User: The target is the Lin1244/Lin1753-like N-terminal domain-containing protein from Parabacteroides.

Target sequence: MSYKENYQRMIRRNKATGYAIYDCLLKAYRKHAESMDVSGITDRDISRISEMLLVSERWIRHILCKYHLFFVITDQYYPEEEWKDEETEV

Starting nanobody, numbered sequentially along the chain: QVKLEESGGGLVQAGGSLRLSCAASGSTDSLDLMGWFRQAPGKEREFVADIILDTGSTYYADSVKGRFTIYRDNYKNTVYLQMNSLKPEDTAVYYCNALDDDTQEEYWGQGTQVTVSS

The predicted pose of the binder on its target:
């Protein structure tokens, strides 16, 4: 199943909350990359997003792990390779 | 509707092991996130471990990491919690939880008592 199809499936099942969680996760990751920090999304990021959106960490982890939108290295989460391209529509 | 039935609790000495089972029955096709929570007397219910049935991904509370293992059987409908190196602090009622991915409905088991003596 393609990244686009996985994203659409995530949105369909999680609605606006899923979009908000996903957007916050990508922003957290981008902030690490901009600071030349090689880390992915961490448990601290998840806790921060949970407090900000008033959603459980369990829900955030479910989105991180269910839909093949992220992969895990050493307990940190990274978006899939497609997200690195300038044009995601194509 | 989904029904969750826990088993495998009991009394064990510190350092010992137990395996909890959670059998799901009913309309289980849409179940995906299953896990374990526990509640000690006078404490809030706390997360222990999760498994995503579709992907096999697991997640553990820090207090149990390295000691507990969550897994499913090959025929599905049953999730296990292998608890090793048990401590008196692990004494609690353990609850199975399942989330239906289609309806967002959450189901809880009745709980099984685990008592770890020093």
């Amino acid at each position: 199943m393609s990244y686009k199809e996985n994203y659409q499936r995530m949105i369909r099942r999680n609605k606006a909350t899923g979009y908000a969680i996903y957007d916050c996760l990508l922003k957290a990751y981008r902030k690490h990359a901009e600071s030349m920090d090689v880390s992915g999304i961490t448990d601290r990021d998840i806790s921060r997003i949970s407090e900000m959106l008033l959603v459980s960490e369990r829900w955030i982890r479910h989105i991180l792990c269910k839909y093949h939108l992220f992969f895990v290295i050493t307990d940190q989460y990274y978006p899939e390779e497609e997200w690195k391209d300038e044009e995601t529509e194509v | 509707q989904v029904k969750l039935e826990e088993s495998g609790g009991g009394l064990v000495q510190a350092g010992g092991s137990l395996r909890l089972s959670c059998a799901a029955s009913g309309s289980t096709d849409s179940l995906d996130l299953m896990g374990w929570f526990r509640q000690a007397p006078g404490k809030e219910r706390e997360f222990v471990a999760d498994i995503i049935l579709d992907t096999g991904s697991t997640y553990y509370a820090d207090s149990v990491k390295g000691r507990f293992t969550i897994y499913r059987d090959n025929y599905k409908n049953t999730v296990y919690l292998q608890m090793n190196s048990l401590k008196p602090e692990d004494t609690a009622v353990y609850y199975c939880n399942a989330l239906d991915d289609d309806t967002q409905e959450e189901y809880w088991g009745q709980g099984t008592q685990v008592t770890v003596s020093s």

Model: All structures and binding effects described here are computed predictions, not measurements.

User: In the first trial, how do leucine in place of the binder's Ile52 and proline in place of its Tyr59 affect the bound state?

Model: It is predicted to be destabilised. In the starting CDR2, Ile52 rests against the target's His62, Cys65 and Lys66, while Tyr59 lies against and hydrogen-bonds to target Arg61. Leucine branches differently and proline cannot donate that bond, so either could be responsible, but the variant has no reliable pose to inspect. The starting design remains the current lead.

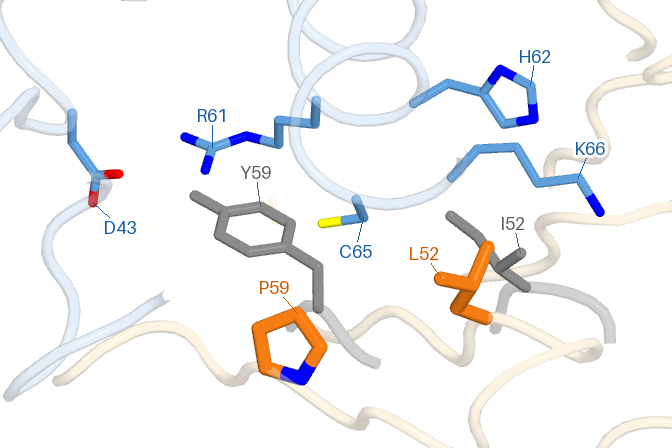
Leucine and proline in place of Ile52 and Tyr59, with old side chains gray, new ones orange, and target residues, including Arg61, His62 and Lys66, blue. In every panel, a dashed line is a polar contact in that particular model; only those that persist from model to model count as bonds in the text.

User: Does serine in place of the binder's Asp101 favour binding or disfavour it?

Model: Disfavours it, in the prediction. This CDR3 aspartate sits against target Arg13 and forms a salt bridge with it. The variant's placement is uncertain, but neutral serine would give up that charge pairing.

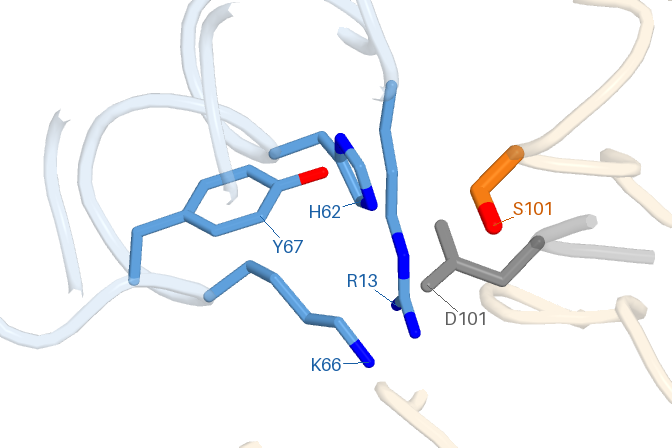
Serine in place of Asp101, with target Arg13, His62, Lys66 and Tyr67.

User: What's the binding outcome of glycine in place of the binder's Asp54 and serine in place of its Thr55?

Model: A predicted reduction. In CDR2, Asp54 forms a salt bridge with target Lys66, while Thr55 only grazes the target. No dependable pose emerges. Glycine removes the charge and may loosen the loop, though its effect cannot be separated from serine's.

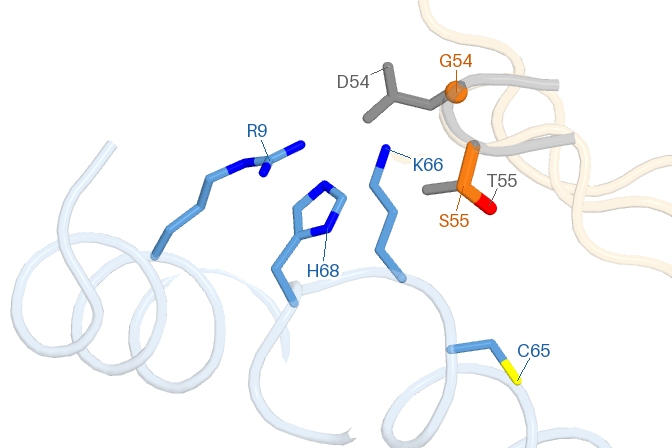
Glycine and serine in place of Asp54 and Thr55, overlaid on the earlier pose, with target Cys65, Lys66 and His68.

User: What happens to the bound state with phenylalanine in place of the binder's Leu33 and proline in place of its Tyr59?

Model: It is modelled as less stable. Leu33, in CDR1, nestles against target Arg58 and His62, where a ring may fit poorly. Proline again removes the tyrosine that bonds to target Arg61. With no clear pose, either explanation remains possible.

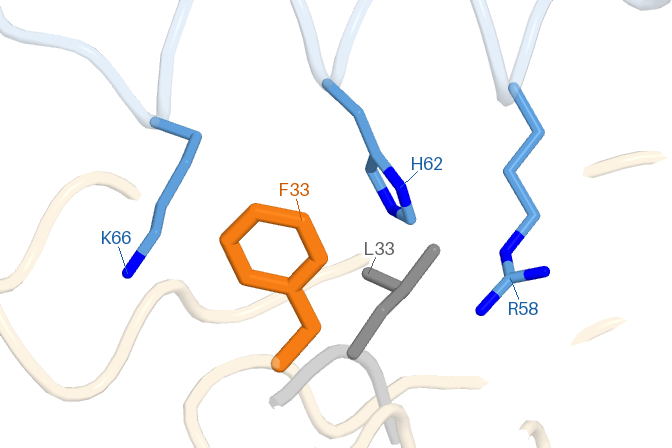
Phenylalanine in place of Leu33, with target Arg58, His62 and Lys66.

User: Does arginine in place of the binder's Gln104 favour binding or disfavour it?

Model: Favours it, according to the prediction. The CDR3 glutamine only brushes target Arg13. Arginine hydrogen-bonds to that residue's backbone and to target Asn14, and lies against Asn14 and target Trp59. Its longer reach and extra hydrogen-bond donors probably help. This variant becomes the current lead.

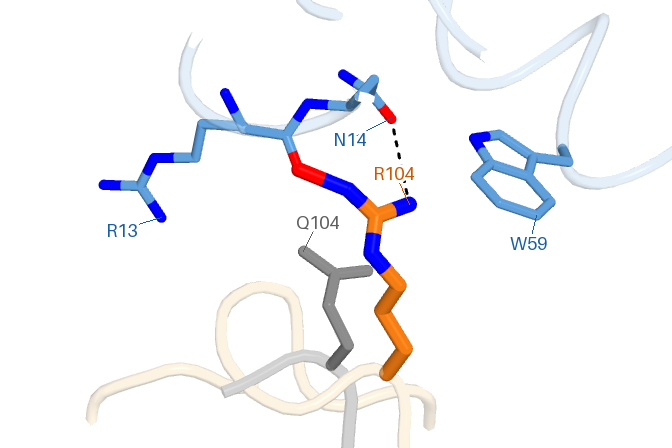
Arginine in place of Gln104, with target Arg13, Asn14 and Trp59.

User: What's the binding outcome of tyrosine in place of the binder's Leu33?

Model: A large predicted reduction. Leucine fits against target Arg58 and His62, whereas the tyrosine variant cannot be placed reliably. A bulky, rigid ring may crowd this stretch of the target's helix.

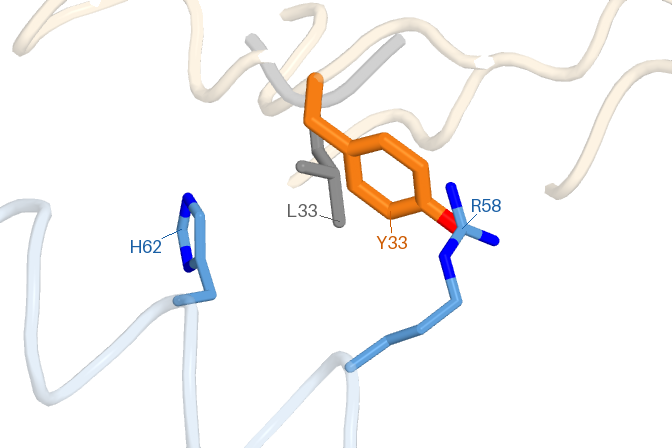
Tyrosine in place of Leu33, overlaid on the earlier pose, with target Arg58 and His62.

User: How do isoleucine in place of the binder's Leu33 and valine in place of its Arg104 affect the bound state?

Model: It is predicted to be strongly destabilised, with no trustworthy pose. Valine cannot reproduce arginine's hydrogen bonds to target Arg13 and Asn14. Isoleucine branches nearer the backbone than leucine, which may spoil the fit against target Arg58 and His62. The trial isolates neither swap.

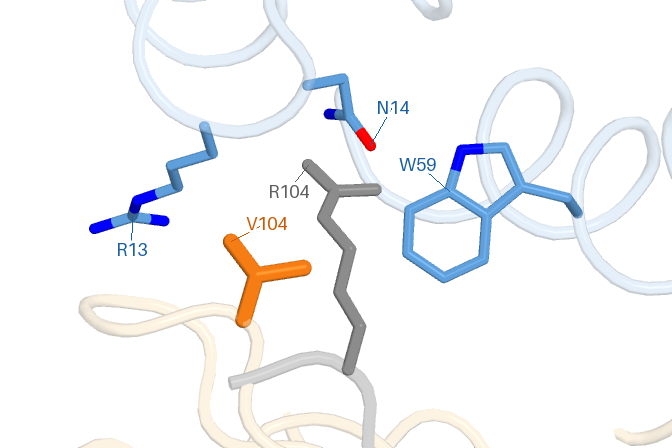
Valine in place of Arg104, with target Arg13, Asn14 and Trp59.

User: Do valine in place of the binder's Asp32 and threonine in place of its Asp54 favour binding or disfavour it?

Model: They are computed to disfavour it heavily. These aspartates, in CDR1 and CDR2, both form salt bridges with target Lys66, and Asp32 also hydrogen-bonds to target His62. The new contacts are uncertain, but removing both of that lysine's acidic partners is a plausible cause.

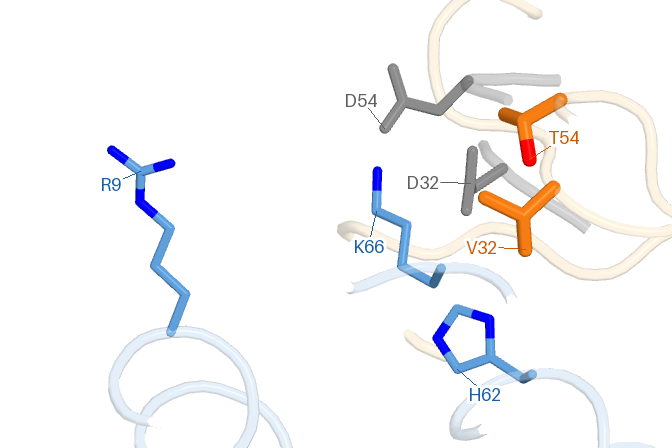
Valine and threonine in place of Asp32 and Asp54, with target Arg9, His62 and Lys66.

User: What's the binding outcome of proline in place of the binder's Arg104?

Model: A steep predicted reduction, without a well-defined pose. Proline lacks the reach and hydrogen-bond donors with which arginine engages target Arg13, Asn14 and Trp59. Its ring also restricts the backbone and could distort CDR3.

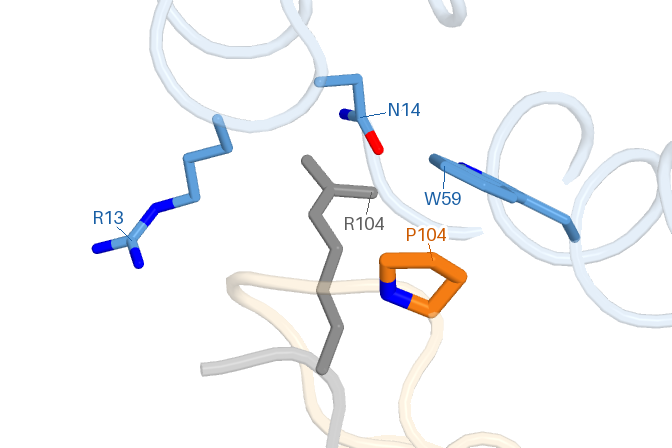
Proline in place of Arg104, with target Arg13, Asn14 and Trp59.

User: How would you characterise the bound state with glutamate in place of both Gly35 and Asp102 of the binder?

Model: Greatly destabilised in the prediction, with its geometry unresolved. Gly35, in CDR1, just skims target Arg58, and Asp102, in CDR3, forms a salt bridge with target Arg13. Glutamate's charge suits both arginines, so size may be the problem: too little room at 35, or too long a reach at 102.

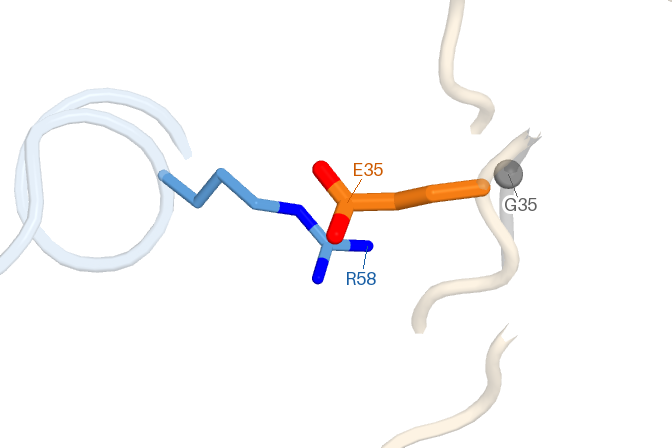
Glutamate in place of Gly35, overlaid on the earlier pose, with target Arg58.

User: Does asparagine in place of the binder's Asp54 favour binding or disfavour it?

Model: It is predicted to disfavour it strongly. Asparagine keeps roughly aspartate's shape but lacks the charge for the salt bridge to target Lys66. Although no reliable pose results, so conservative a swap suggests that the charge itself matters.

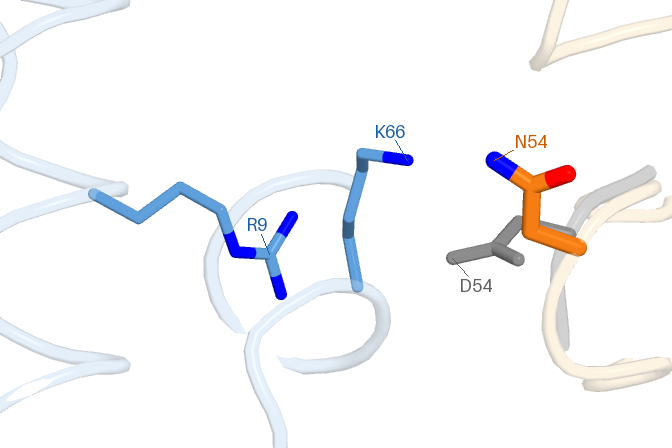
Asparagine in place of Asp54, with target Arg9 and Lys66.

User: What's the binding outcome of valine in place of the binder's Leu33?

Model: A large computed reduction, with the placement left in doubt. Valine may be too short to reach target Arg58 and His62 as leucine does. Since the larger tyrosine also fares badly, this position seems to need a particular shape.

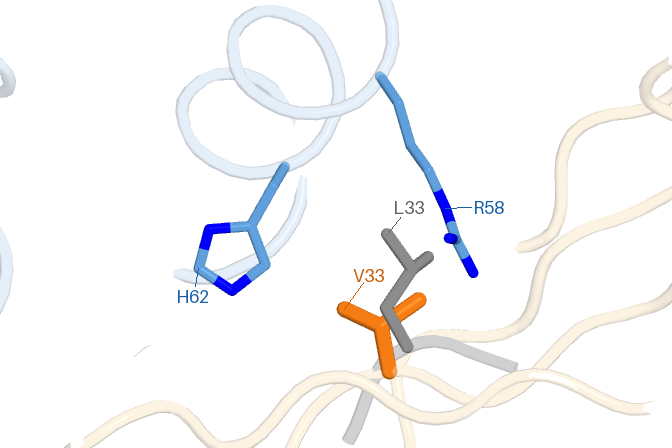
Valine in place of Leu33, with target Arg58 and His62.

User: How does valine in place of both Met34 and Thr55 of the binder affect the bound state?

Model: It is predicted to be stabilised. Position 34, in CDR1, only grazes target Arg58 before and after. Thr55 skims target Cys65, Lys66 and His68, whereas Val55 settles against Lys66, perhaps suiting its hydrocarbon stem. Meanwhile, binder Ile52 loses contact with target Cys65. Val34 could also help by adjusting the nanobody's interior, so neither swap earns sole credit. Both carry forward into the current lead.

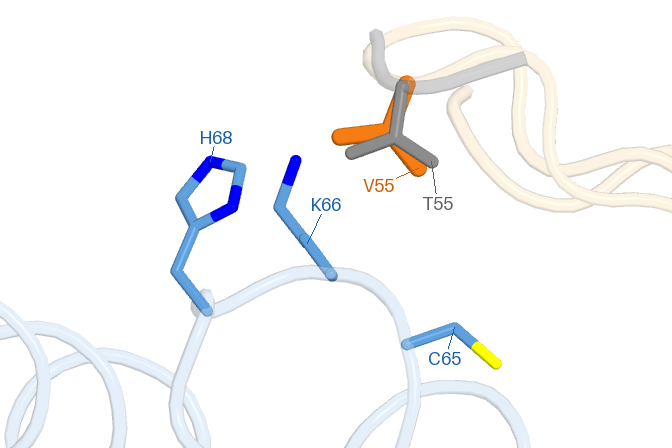
Valine in place of Thr55, with target Cys65, Lys66 and His68.

User: Does arginine in place of the binder's Tyr59 favour binding or disfavour it?

Model: Strongly disfavours it, as modelled. In the current lead, Tyr59 hydrogen-bonds to target Asp43 and rests against it and target Arg61. Arginine keeps the Arg61 contact and hydrogen-bonds to target Tyr77, but brings positive charge close to target Arg58 and Arg61, making repulsion a likely cause.

Nearby contacts shift too. The target's Lys66 now rests against binder Ile52 and Asp54 instead of Val55, and its Cys65 against binder Ile52 instead of Ser57.

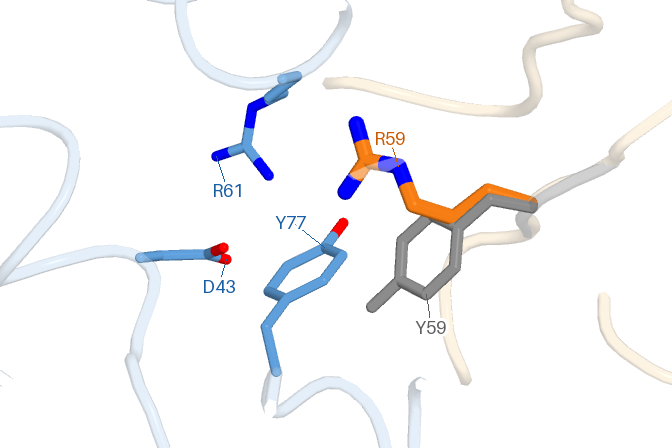
Arginine in place of Tyr59, with the old binder overlaid on the new pose beside target Asp43, Arg61 and Tyr77.

User: What's the binding outcome of serine in place of the binder's Asp50 and proline in place of its Val55?

Model: A major predicted reduction. In CDR2, Asp50 lies against target Arg58 in a salt bridge, and Val55 leans on target Lys66. Serine removes the charge and proline may bend the loop, but no credible pose is available to show either effect.

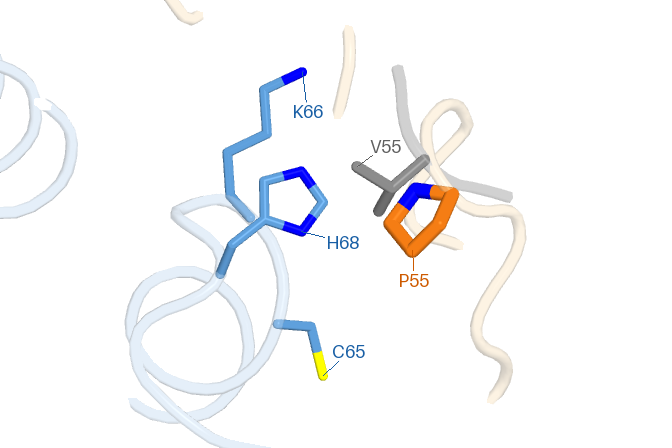
Proline in place of Val55, with target Cys65, Lys66 and His68.

User: What do valine in place of the binder's Ile52 and leucine in place of its Ser57 do to the bound state?

Model: They are expected to destabilise it severely. These CDR2 residues sit against target His62 and Cys65, respectively. Valine might leave a gap, or leucine might crowd the helix, though the variant's arrangement is too uncertain to tell.

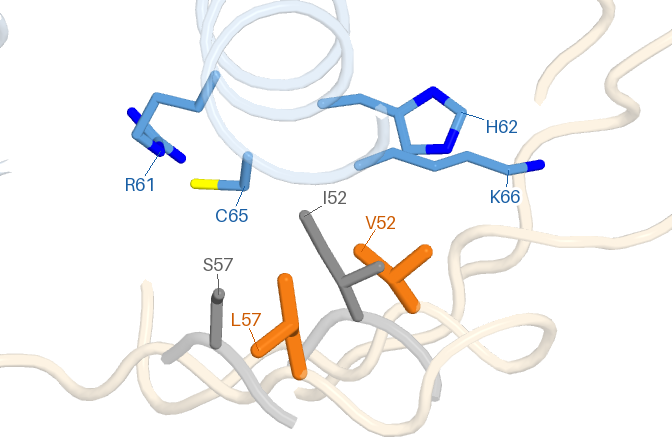
Valine and leucine in place of Ile52 and Ser57, with target Arg61, His62, Cys65 and Lys66.

User: Do alanine in place of the binder's Tyr59 and tyrosine in place of its Arg104 favour binding or disfavour it?

Model: The prediction is that they disfavour it sharply, and it yields no firm pose. Alanine removes the side chain that meets target Asp43 and Arg61. In the current lead, Arg104 rests on target Trp59 without its earlier hydrogen bonds, and a stiffer tyrosine may fit less well. Either swap could contribute.

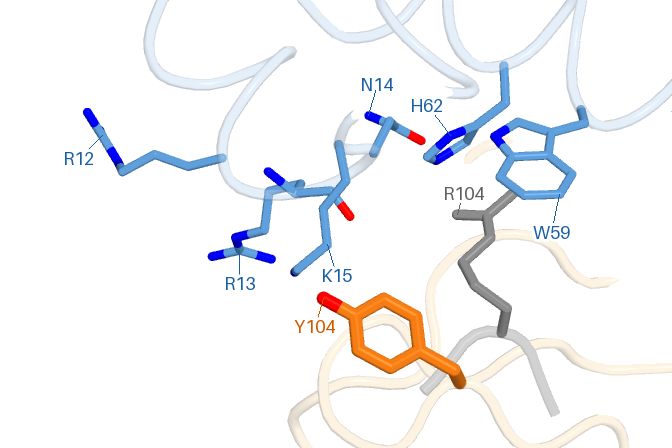
Tyrosine in place of Arg104, overlaid on the earlier pose, with target Arg13, Asn14 and Trp59.

User: What's the binding outcome of isoleucine in place of the binder's Leu99?

Model: A predicted improvement. Leu99, in CDR3, makes no lasting contact with the target, whereas isoleucine rests against target Trp59, probably because its branching suits the ring's position. Binder Leu33 now also reaches Trp59, and binder Asp101 gains a salt bridge with target Lys66. The swap joins the current lead.

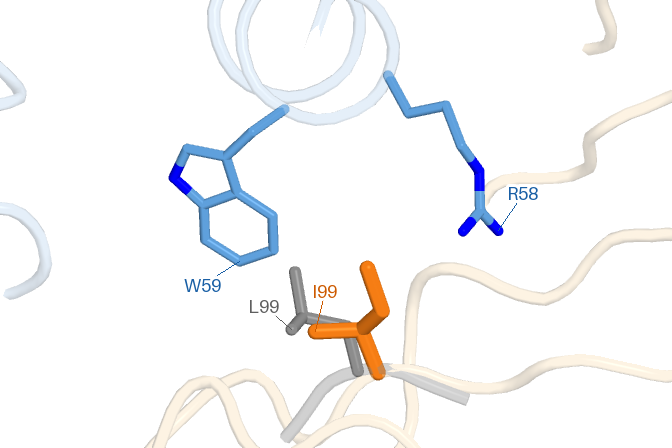
Isoleucine in place of Leu99, with target Arg58 and Trp59.

User: Which design is best overall?

Model: The one carrying Val34, Val55, Ile99 and Arg104. It is predicted to bind far better than the starting nanobody, and its interface is modelled with confidence.

Final sequence: QVKLEESGGGLVQAGGSLRLSCAASGSTDSLDLVGWFRQAPGKEREFVADIILDVGSTYYADSVKGRFTIYRDNYKNTVYLQMNSLKPEDTAVYYCNAIDDDTREEYWGQGTQVTVSS

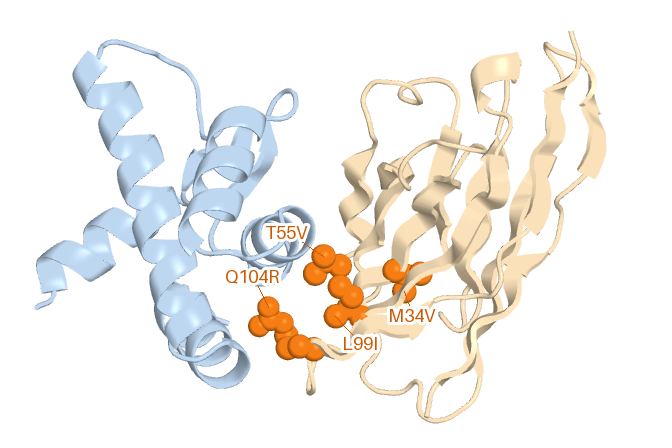
The whole final complex, with the target pale blue, the binder pale orange and side chains that differ from the start as orange spheres.

User: What does this target want from a binder?

Model: The predictions favour acidic side chains facing the basic residues on its helices. Target Arg13 pairs with binder Asp101 and Asp102, target Arg58 with binder Asp50 and Glu106, and target Lys66 with binder Asp32, Asp54 and Asp101. Single swaps support this most directly at 54 and 101.

They also favour closely fitted hydrophobic side chains: binder Leu33 against target Arg58, Trp59 and His62, and binder Ile52, Val55 and Ile99 against target His62, Lys66 and Trp59, respectively. Binder Tyr59 supplies a ring and hydroxyl beside target Asp43 and Arg61, while the long binder Arg104 reaches target Trp59. Other modelled contacts remain untested, including binder Phe37, Phe47 and Asn97 with target Arg58, and binder Lys65 with target Asp75.

The predictions argue against neutralising the binder's interface aspartates, resizing Leu33, or putting arginine at 59 or proline at 104. Prolines at 55 and 59, and glutamates at 35 and 102, also appear unfavourable, though only on the evidence of paired swaps.